The target was a UPAR/Ly6 domain-containing protein from Percomorphaceae.

Target sequence: MMKLIPSLTLIWALSSTAGALQCQTCLNQLCLTTVAQTCSSETSCLTASIQANFSGIITQQIYKACASSSLCPTPGSQTFSGNVGFANAVVSANCCNTDNCNINIIPIPPAQTNNSLKCYTCDLFTSNCNSSVQCRGAEDSCIQATLTTLSSNFLAFGCASRNLCAAASLGNLTSLEGVNATGVSCCGSSLCNTFKTNTTLPTTAAPTTSEAGCRIRLGMIHLLLGLLVFTLC

Starting binder: SKKMKRQLMELKFGLKLLFEILMELAEKIMEKAKKGGGKNSEIKELIQLFEMLYQFFMQILQQYQKMKKELKKQ

Here is the predicted structure of the unmutated complex.
């Protein structure tokens, strides 16, 4: 009888620590140092290794986090790739579902080689879509979309991997707040991303209750400006 | 040069785009935290996305400022 109480205490302690997934999270941009984080309701660990080129400026980042089923519907590796002329990116992503399974170093995606596909791109400022870009690596589709933010819109025409096309077509990019993609279409032959728009521009897309939203955004501007000034100094 | 000026215009547009996205994310994070109705995991995912995009923004901003200085010296 006396030996039963310590054993039940140990069982209860073990049970109270069970169930939550642990994942590595990054402490810096290239994820050279990490810390384990206990997930809340997430069931996957994510690593995303990103190389982006924005108008000739190459940026690199490795991201590790707990991820929900919306980001990681299945375990495994995927590569996303896109090029809209002035910007391109390659993302190697891995999803796994055991404690700290995302601890391994995942390299920045290597340089991609040209493939046989070419796609139209649009000029960022004039919206002239007569230029083209050479597709690379896994970019097996031409994409066309209109991307709209609060104060900007532009024509996103170029090369895309099939899985990027699928994500864009499902509207899953709306989980990235502040960007709305409309008229998304993908096709599989060179220079196929041409369309005639029967443009019925919805003037009703603007919210009619903007005063409260404007105040909230102003508060956020002060926070972001504070961070910006700190980095400029 | 004409190419450098075009590149600076494109980078400025990209910085504006990223800043707007960062503002919308911050606004949504604060909205969910204020209401207390958002899941802790949702808020954490949004904060992690914000930090990732902030790092891209800062890398582009640093290069933009460097290039702007170099153009001004010419």

All structures and outcomes here came from predictions, and no affinity was measured.

Round 1 made Leu11→Met and Met52→Arg in the binder, and computed binding stayed about level. On helix 2, Arg52 gave up methionine's packing against target Tyr63 for hydrogen bonds to Gln61 and nearby backbone. On helix 1, Met11 kept target Ile57 but lost Phe54 and Ser55. The pose shifted, and gains may have offset losses. The starting design remained the parent.

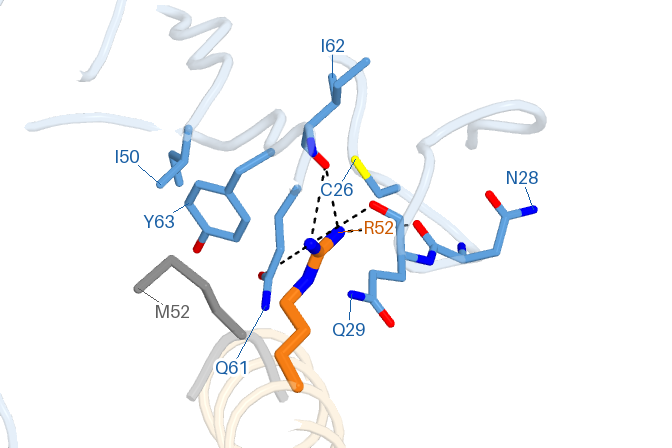
Met52→Arg, with the old side chain gray, the new one orange, and target residues including Gln29, Gln61 and Tyr63 blue. Here and below, any dashes link polar atoms that lie close in one sampled model; the discussion ignores those that don't recur across predictions.

Round 2 tried Phe13→Ser alone, which was predicted to impair binding. The helix 1 ring had rested against target Leu124, Phe125 and Phe154, whereas serine reached only the first two. A small polar side chain probably covered this hydrophobic patch too poorly, and Phe13 stayed.

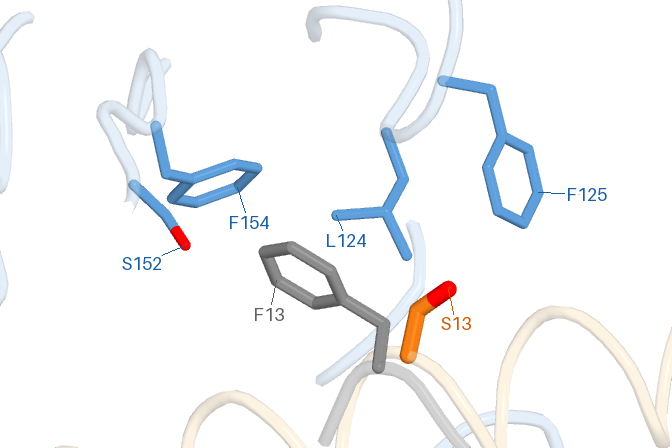
Phe13→Ser beside target Leu124, Phe125 and Phe154.

In round 3, Glu27→Trp, Phe56→His and Gln59→Arg sent computed binding down and were discarded. Phe56, on helix 2, had lain across target strand residues Ile50, Thr59 and Gln61, and the more polar histidine held only Thr59. Arg59 lost glutamine's hydrogen bond to target Gln29. A new contact between Trp27 and target Leu218 apparently did not compensate.

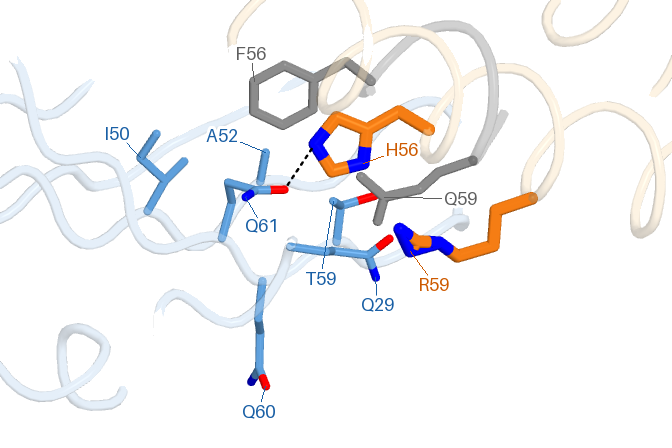
Phe56→His and Gln59→Arg near target Gln29, Ile50, Thr59 and Gln61.

Round 4 paired Glu27→Met with Leu49→Met, leaving predicted binding essentially unchanged. Position 27 had no steady partner with either side chain, while Met49 only grazed target Tyr63 and Leu176, the residue leucine had packed against. Neither substitution was kept.

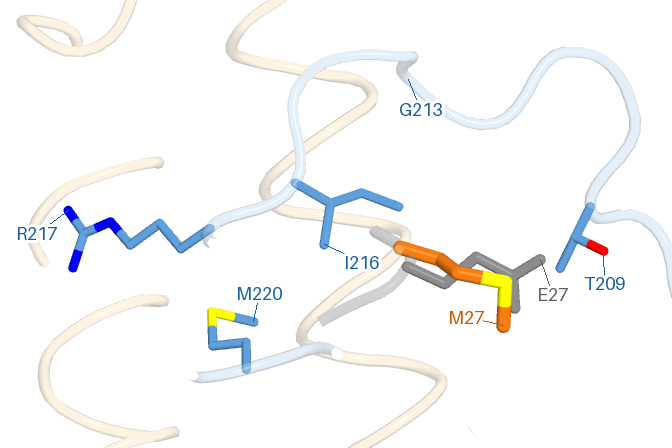
Glu27→Met with target Ile216, Arg217 and Met220.

Round 5 combined Glu24→Ile, Phe56→Lys and Gln63→Tyr, a set computed to be unfavorable. Ile24 traded target Glu177 for Leu150, and Tyr63 kept glutamine's contact with target Ile57. Lys56 hardly engaged the strand surface that the ring had covered, and binder Ile60 lost target Phe54. As in round 3, removing Phe56 was a plausible but unisolated cause. The parent stood.

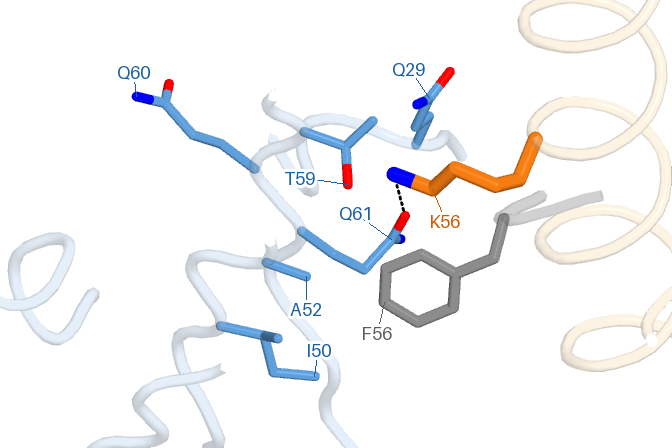
Phe56→Lys near target Ile50, Thr59 and Gln61.

Round 6 tested Arg6→Tyr by itself, and it was predicted to boost binding. Near the start of helix 1, arginine's salt bridge with target Asp123 became a hydrogen bond, while contact with target Phe125 persisted. Tyrosine may suit this loop by offering a ring to one neighbor and a hydroxyl to the other, although distant contacts also changed. This variant became the parent.

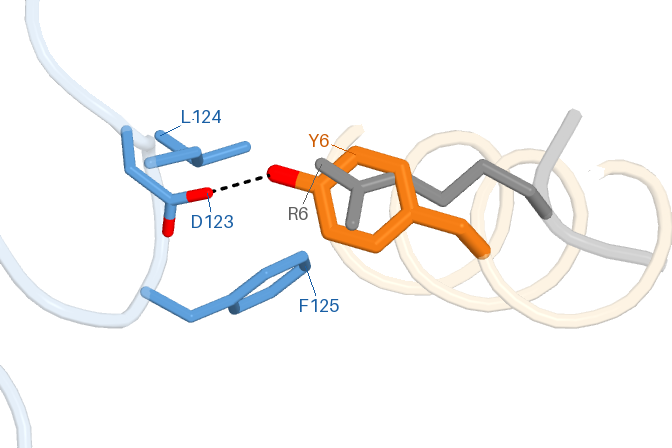
Arg6→Tyr beside target Asp123, Leu124 and Phe125.

With Tyr54→Trp and Gln59→Asn in round 7, the design was less likely to bind, by the model, and was set aside. Both helix 2 positions kept their target partners, Leu225 and Thr59 respectively, so local contacts did not explain the decline. Elsewhere, contacts were both gained and lost.

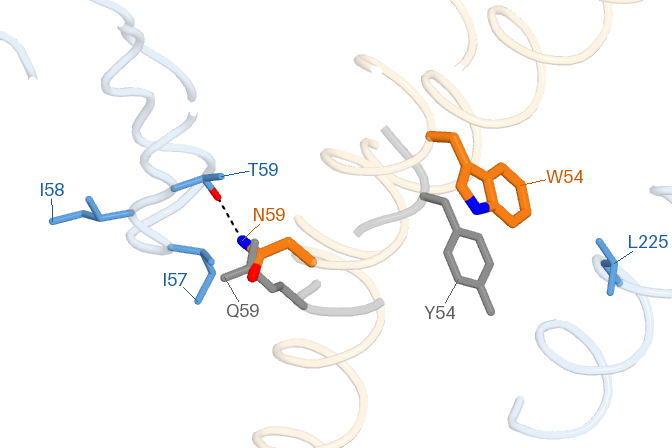
Gln59→Asn and Tyr54→Trp with target Ile57, Thr59 and Leu225.

Round 8 introduced Leu18→Phe and Leu49→Ile, and computed binding went up. Leu18 had lacked a steady partner, but the larger ring reached from helix 1 to target Phe54. Ile49 met target Leu176 as leucine had. The aromatic pairing was a tempting explanation, but the substitutions came together and the pose moved, costing binder Tyr6 its hydrogen bond. Both were carried forward.

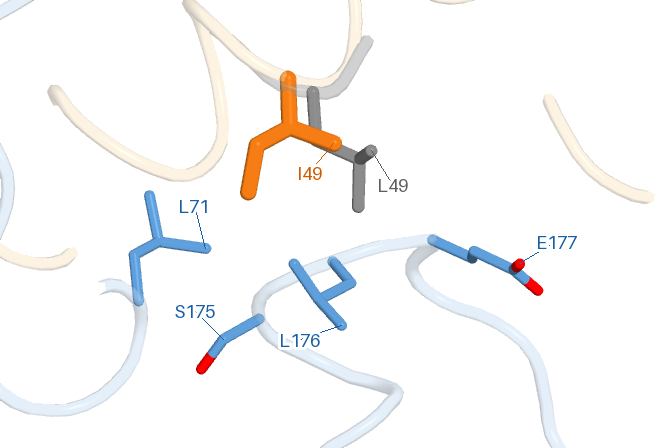
Leu49→Ile near target Leu71 and Leu176, with the old binder overlaid on the new pose.

Round 9 brought Glu10→Asp, Met23→Ile and Gln48→Trp, which were predicted to diminish binding. The shorter Asp10 still hydrogen-bonded to target Ser55 but no longer reached Phe86. Trp48 lay against target Tyr63 without glutamine's hydrogen bond, and Ile23 moved from target Ile221 to Met220 and Leu224. With the pose also shifting, no single cause could be assigned, and all three were dropped.

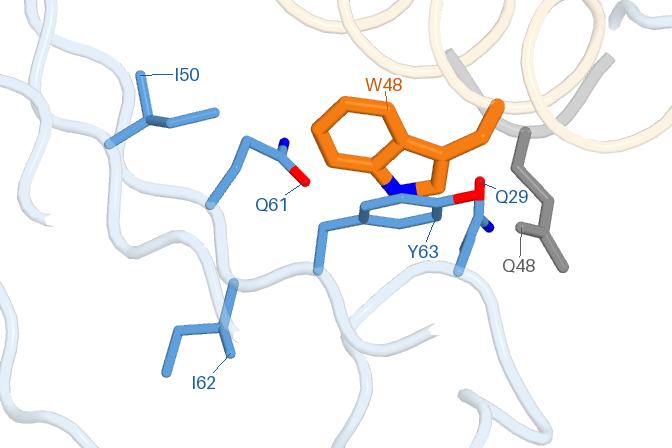
Gln48→Trp near target Gln61 and Tyr63, with the old binder overlaid on the new pose.

In round 10, Gln55→Glu and Leu61→Met were computed to be roughly neutral. Glu55 loosened the contact with target Gln61, while Met61 settled against target Thr231 where leucine had only brushed Leu232. These small helix 2 changes may have cancelled, and the parent was retained.

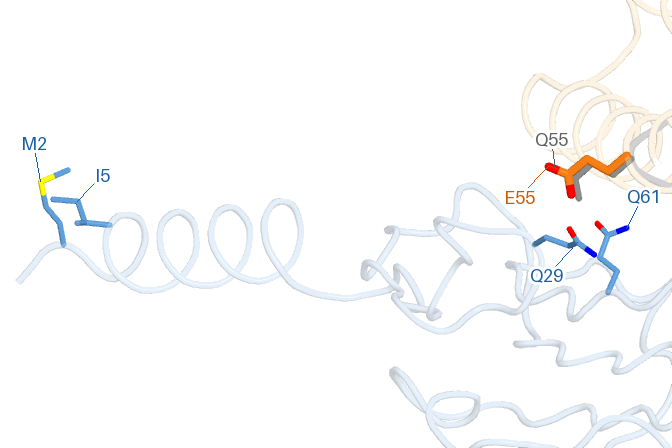
Gln55→Glu with target Gln29 and Gln61.

Glu27→Leu and Lys68→Ser, in round 11, made little difference to predicted binding and were not adopted. In this parent Glu27 formed a salt bridge with target Arg217, and Lys68 skimmed the target's C-terminal end. Neither replacement found a steady partner, suggesting that those interactions contributed little.

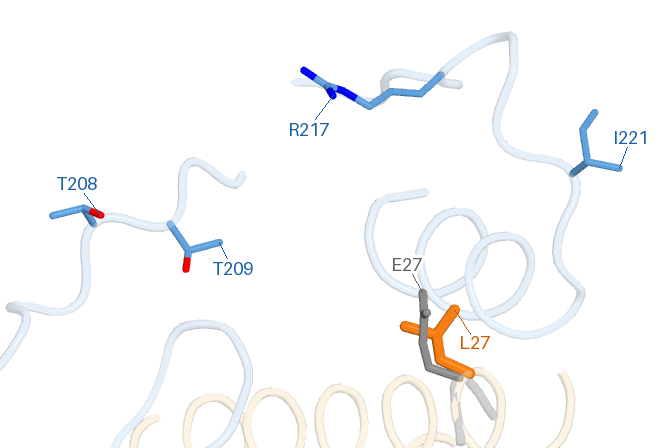
Glu27→Leu with target Arg217 and Ile221.

Round 12 tried Met9→Glu and Gln65→His, and computed binding held steady. Position 9 remained at the fringe of target Phe125, while His65, late in helix 2, picked up target Thr231. The added contact brought no evident benefit, so the parent stayed.

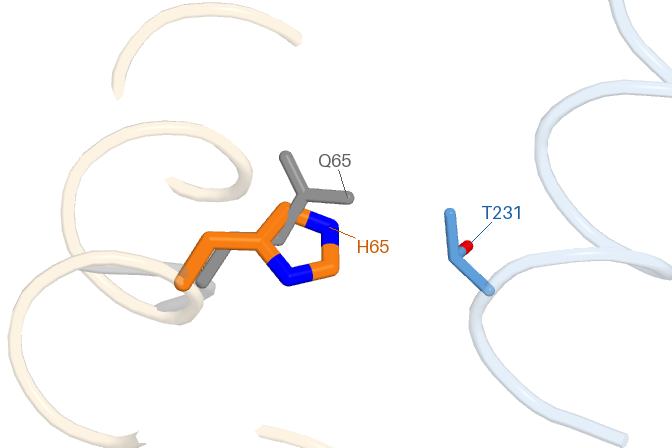
Gln65→His beside target Thr231.

Round 13 made Glu10→Gln, Phe56→Tyr and Gln65→Asp, and computed binding went down sharply. Gln10 lost glutamate's hydrogen bond to target Ser55 and its contact with Phe86. Tyr56 kept target Thr59 but lost Ile50 and Gln61, perhaps because the hydroxyl fitted poorly. Position 65 had no steady partner either way. The two conservative-looking substitutions were thus the likelier culprits, and the set was rejected.

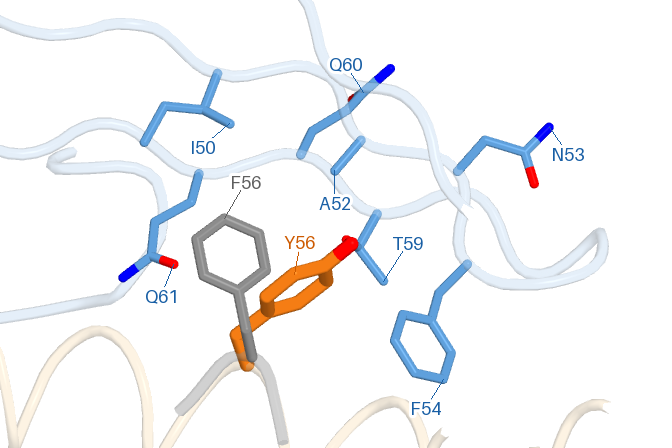
Phe56→Tyr near target Ile50, Thr59 and Gln61.

Round 14 combined Glu24→Leu, Glu45→Ala and Met52→Phe, together predicted to improve binding. Leu24 exchanged a hydrogen bond to target Asn180 for packing against Gly178, and Ala45 gave up glutamate's hydrogen bonds to target Ser68. Where methionine had met target Gln61 and Tyr63, Phe52 covered Ile50, Thr59 and Gln61. The pose shifted, reconnecting binder Tyr6 with target Asp123 and binder Phe13 with target Phe154. Better nonpolar packing may have outweighed the lost hydrogen bonds. All three entered the parent.

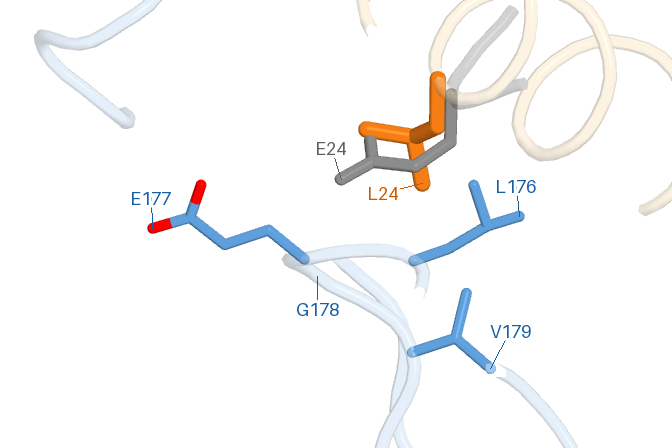
Glu24→Leu near target Glu177, Gly178 and Val179, with the old binder overlaid on the new pose.

After Glu10→Asp and Ile60→Asn in round 15, the design was far less likely to bind, by the model. It could not be placed reliably on the target, so its contacts were unknown. In the parent, which was kept, Glu10 met target Ser55 and Phe125, and Ile60 met target Phe54 and Ile57. Shortening the former or making the latter polar could each have hurt.

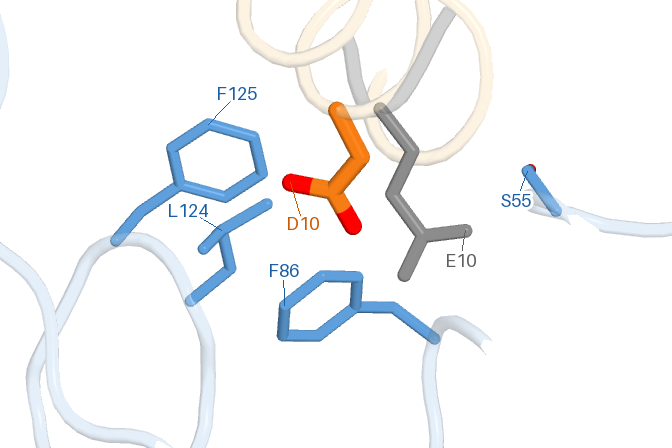
Glu10→Asp near target Ser55, Phe86 and Phe125, with the variant overlaid on the parent's pose.

Round 16 tested Glu10→Tyr, Ser41→Ala and Ala45→Phe, which were computed to be unfavorable and were not kept. Tyr10 lay against target Phe86, Leu124 and Phe125 but lost the hydrogen bond to Ser55. Lacking a hydroxyl, Ala41 let go of target Ser40, Glu42 and their neighbors. Phe45 sat more firmly against target Tyr63 than alanine had, but extra packing seemingly could not replace these polar contacts.

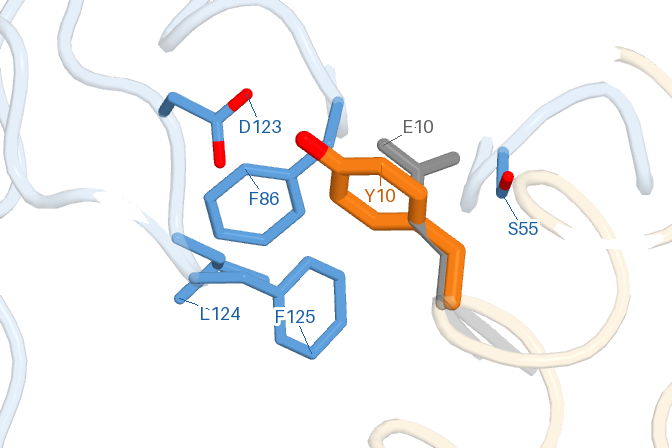
Glu10→Tyr near target Ser55, Phe86, Leu124 and Phe125.

The best design came from round 14 and was predicted to bind far better than the start. It carried Arg6→Tyr, Leu18→Phe, Glu24→Leu, Glu45→Ala, Leu49→Ile and Met52→Phe.

Final binder: SKKMKYQLMELKFGLKLFFEILMLLAEKIMEKAKKGGGKNSEIKALIQIFEFLYQFFMQILQQYQKMKKELKKQ

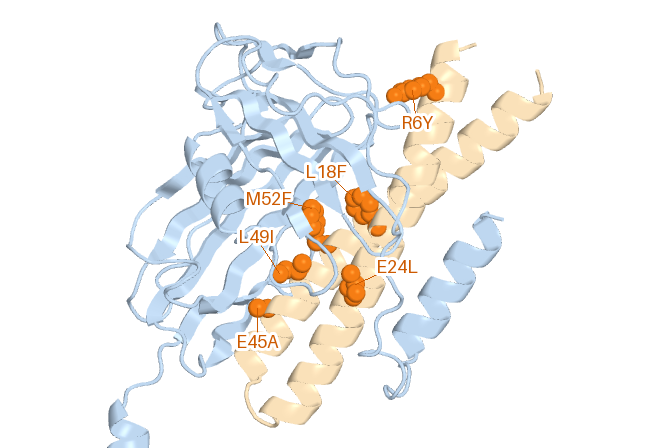
The final complex, with the target pale blue, the binder pale orange, and side chains that differ from the start as orange spheres.

Overall, the predictions favored a binder with aromatic and aliphatic side chains over the target's strands: Phe52 on target Ile50, Thr59 and Gln61, with Phe18, Phe56 and Ile60 gathered around target Phe54. On helix 1 they favored Tyr6 beside target Asp123 and Phe125, and a large hydrophobic residue like Phe13 against target Leu124, Phe125 and Phe154. Only positions 6 and 13 were tested alone, so the other preferences were less certain.

The favored designs also kept particular polar contacts, notably binder Glu10 to target Ser55 and binder Ser41 to the target loop around Ser40. Positions 27 and 68 appeared tolerant. The changes to avoid, by these predictions, were serine at 13, a polar residue at 60, histidine, lysine or tyrosine at 56, and replacing Glu10, since every set that altered it lowered computed binding.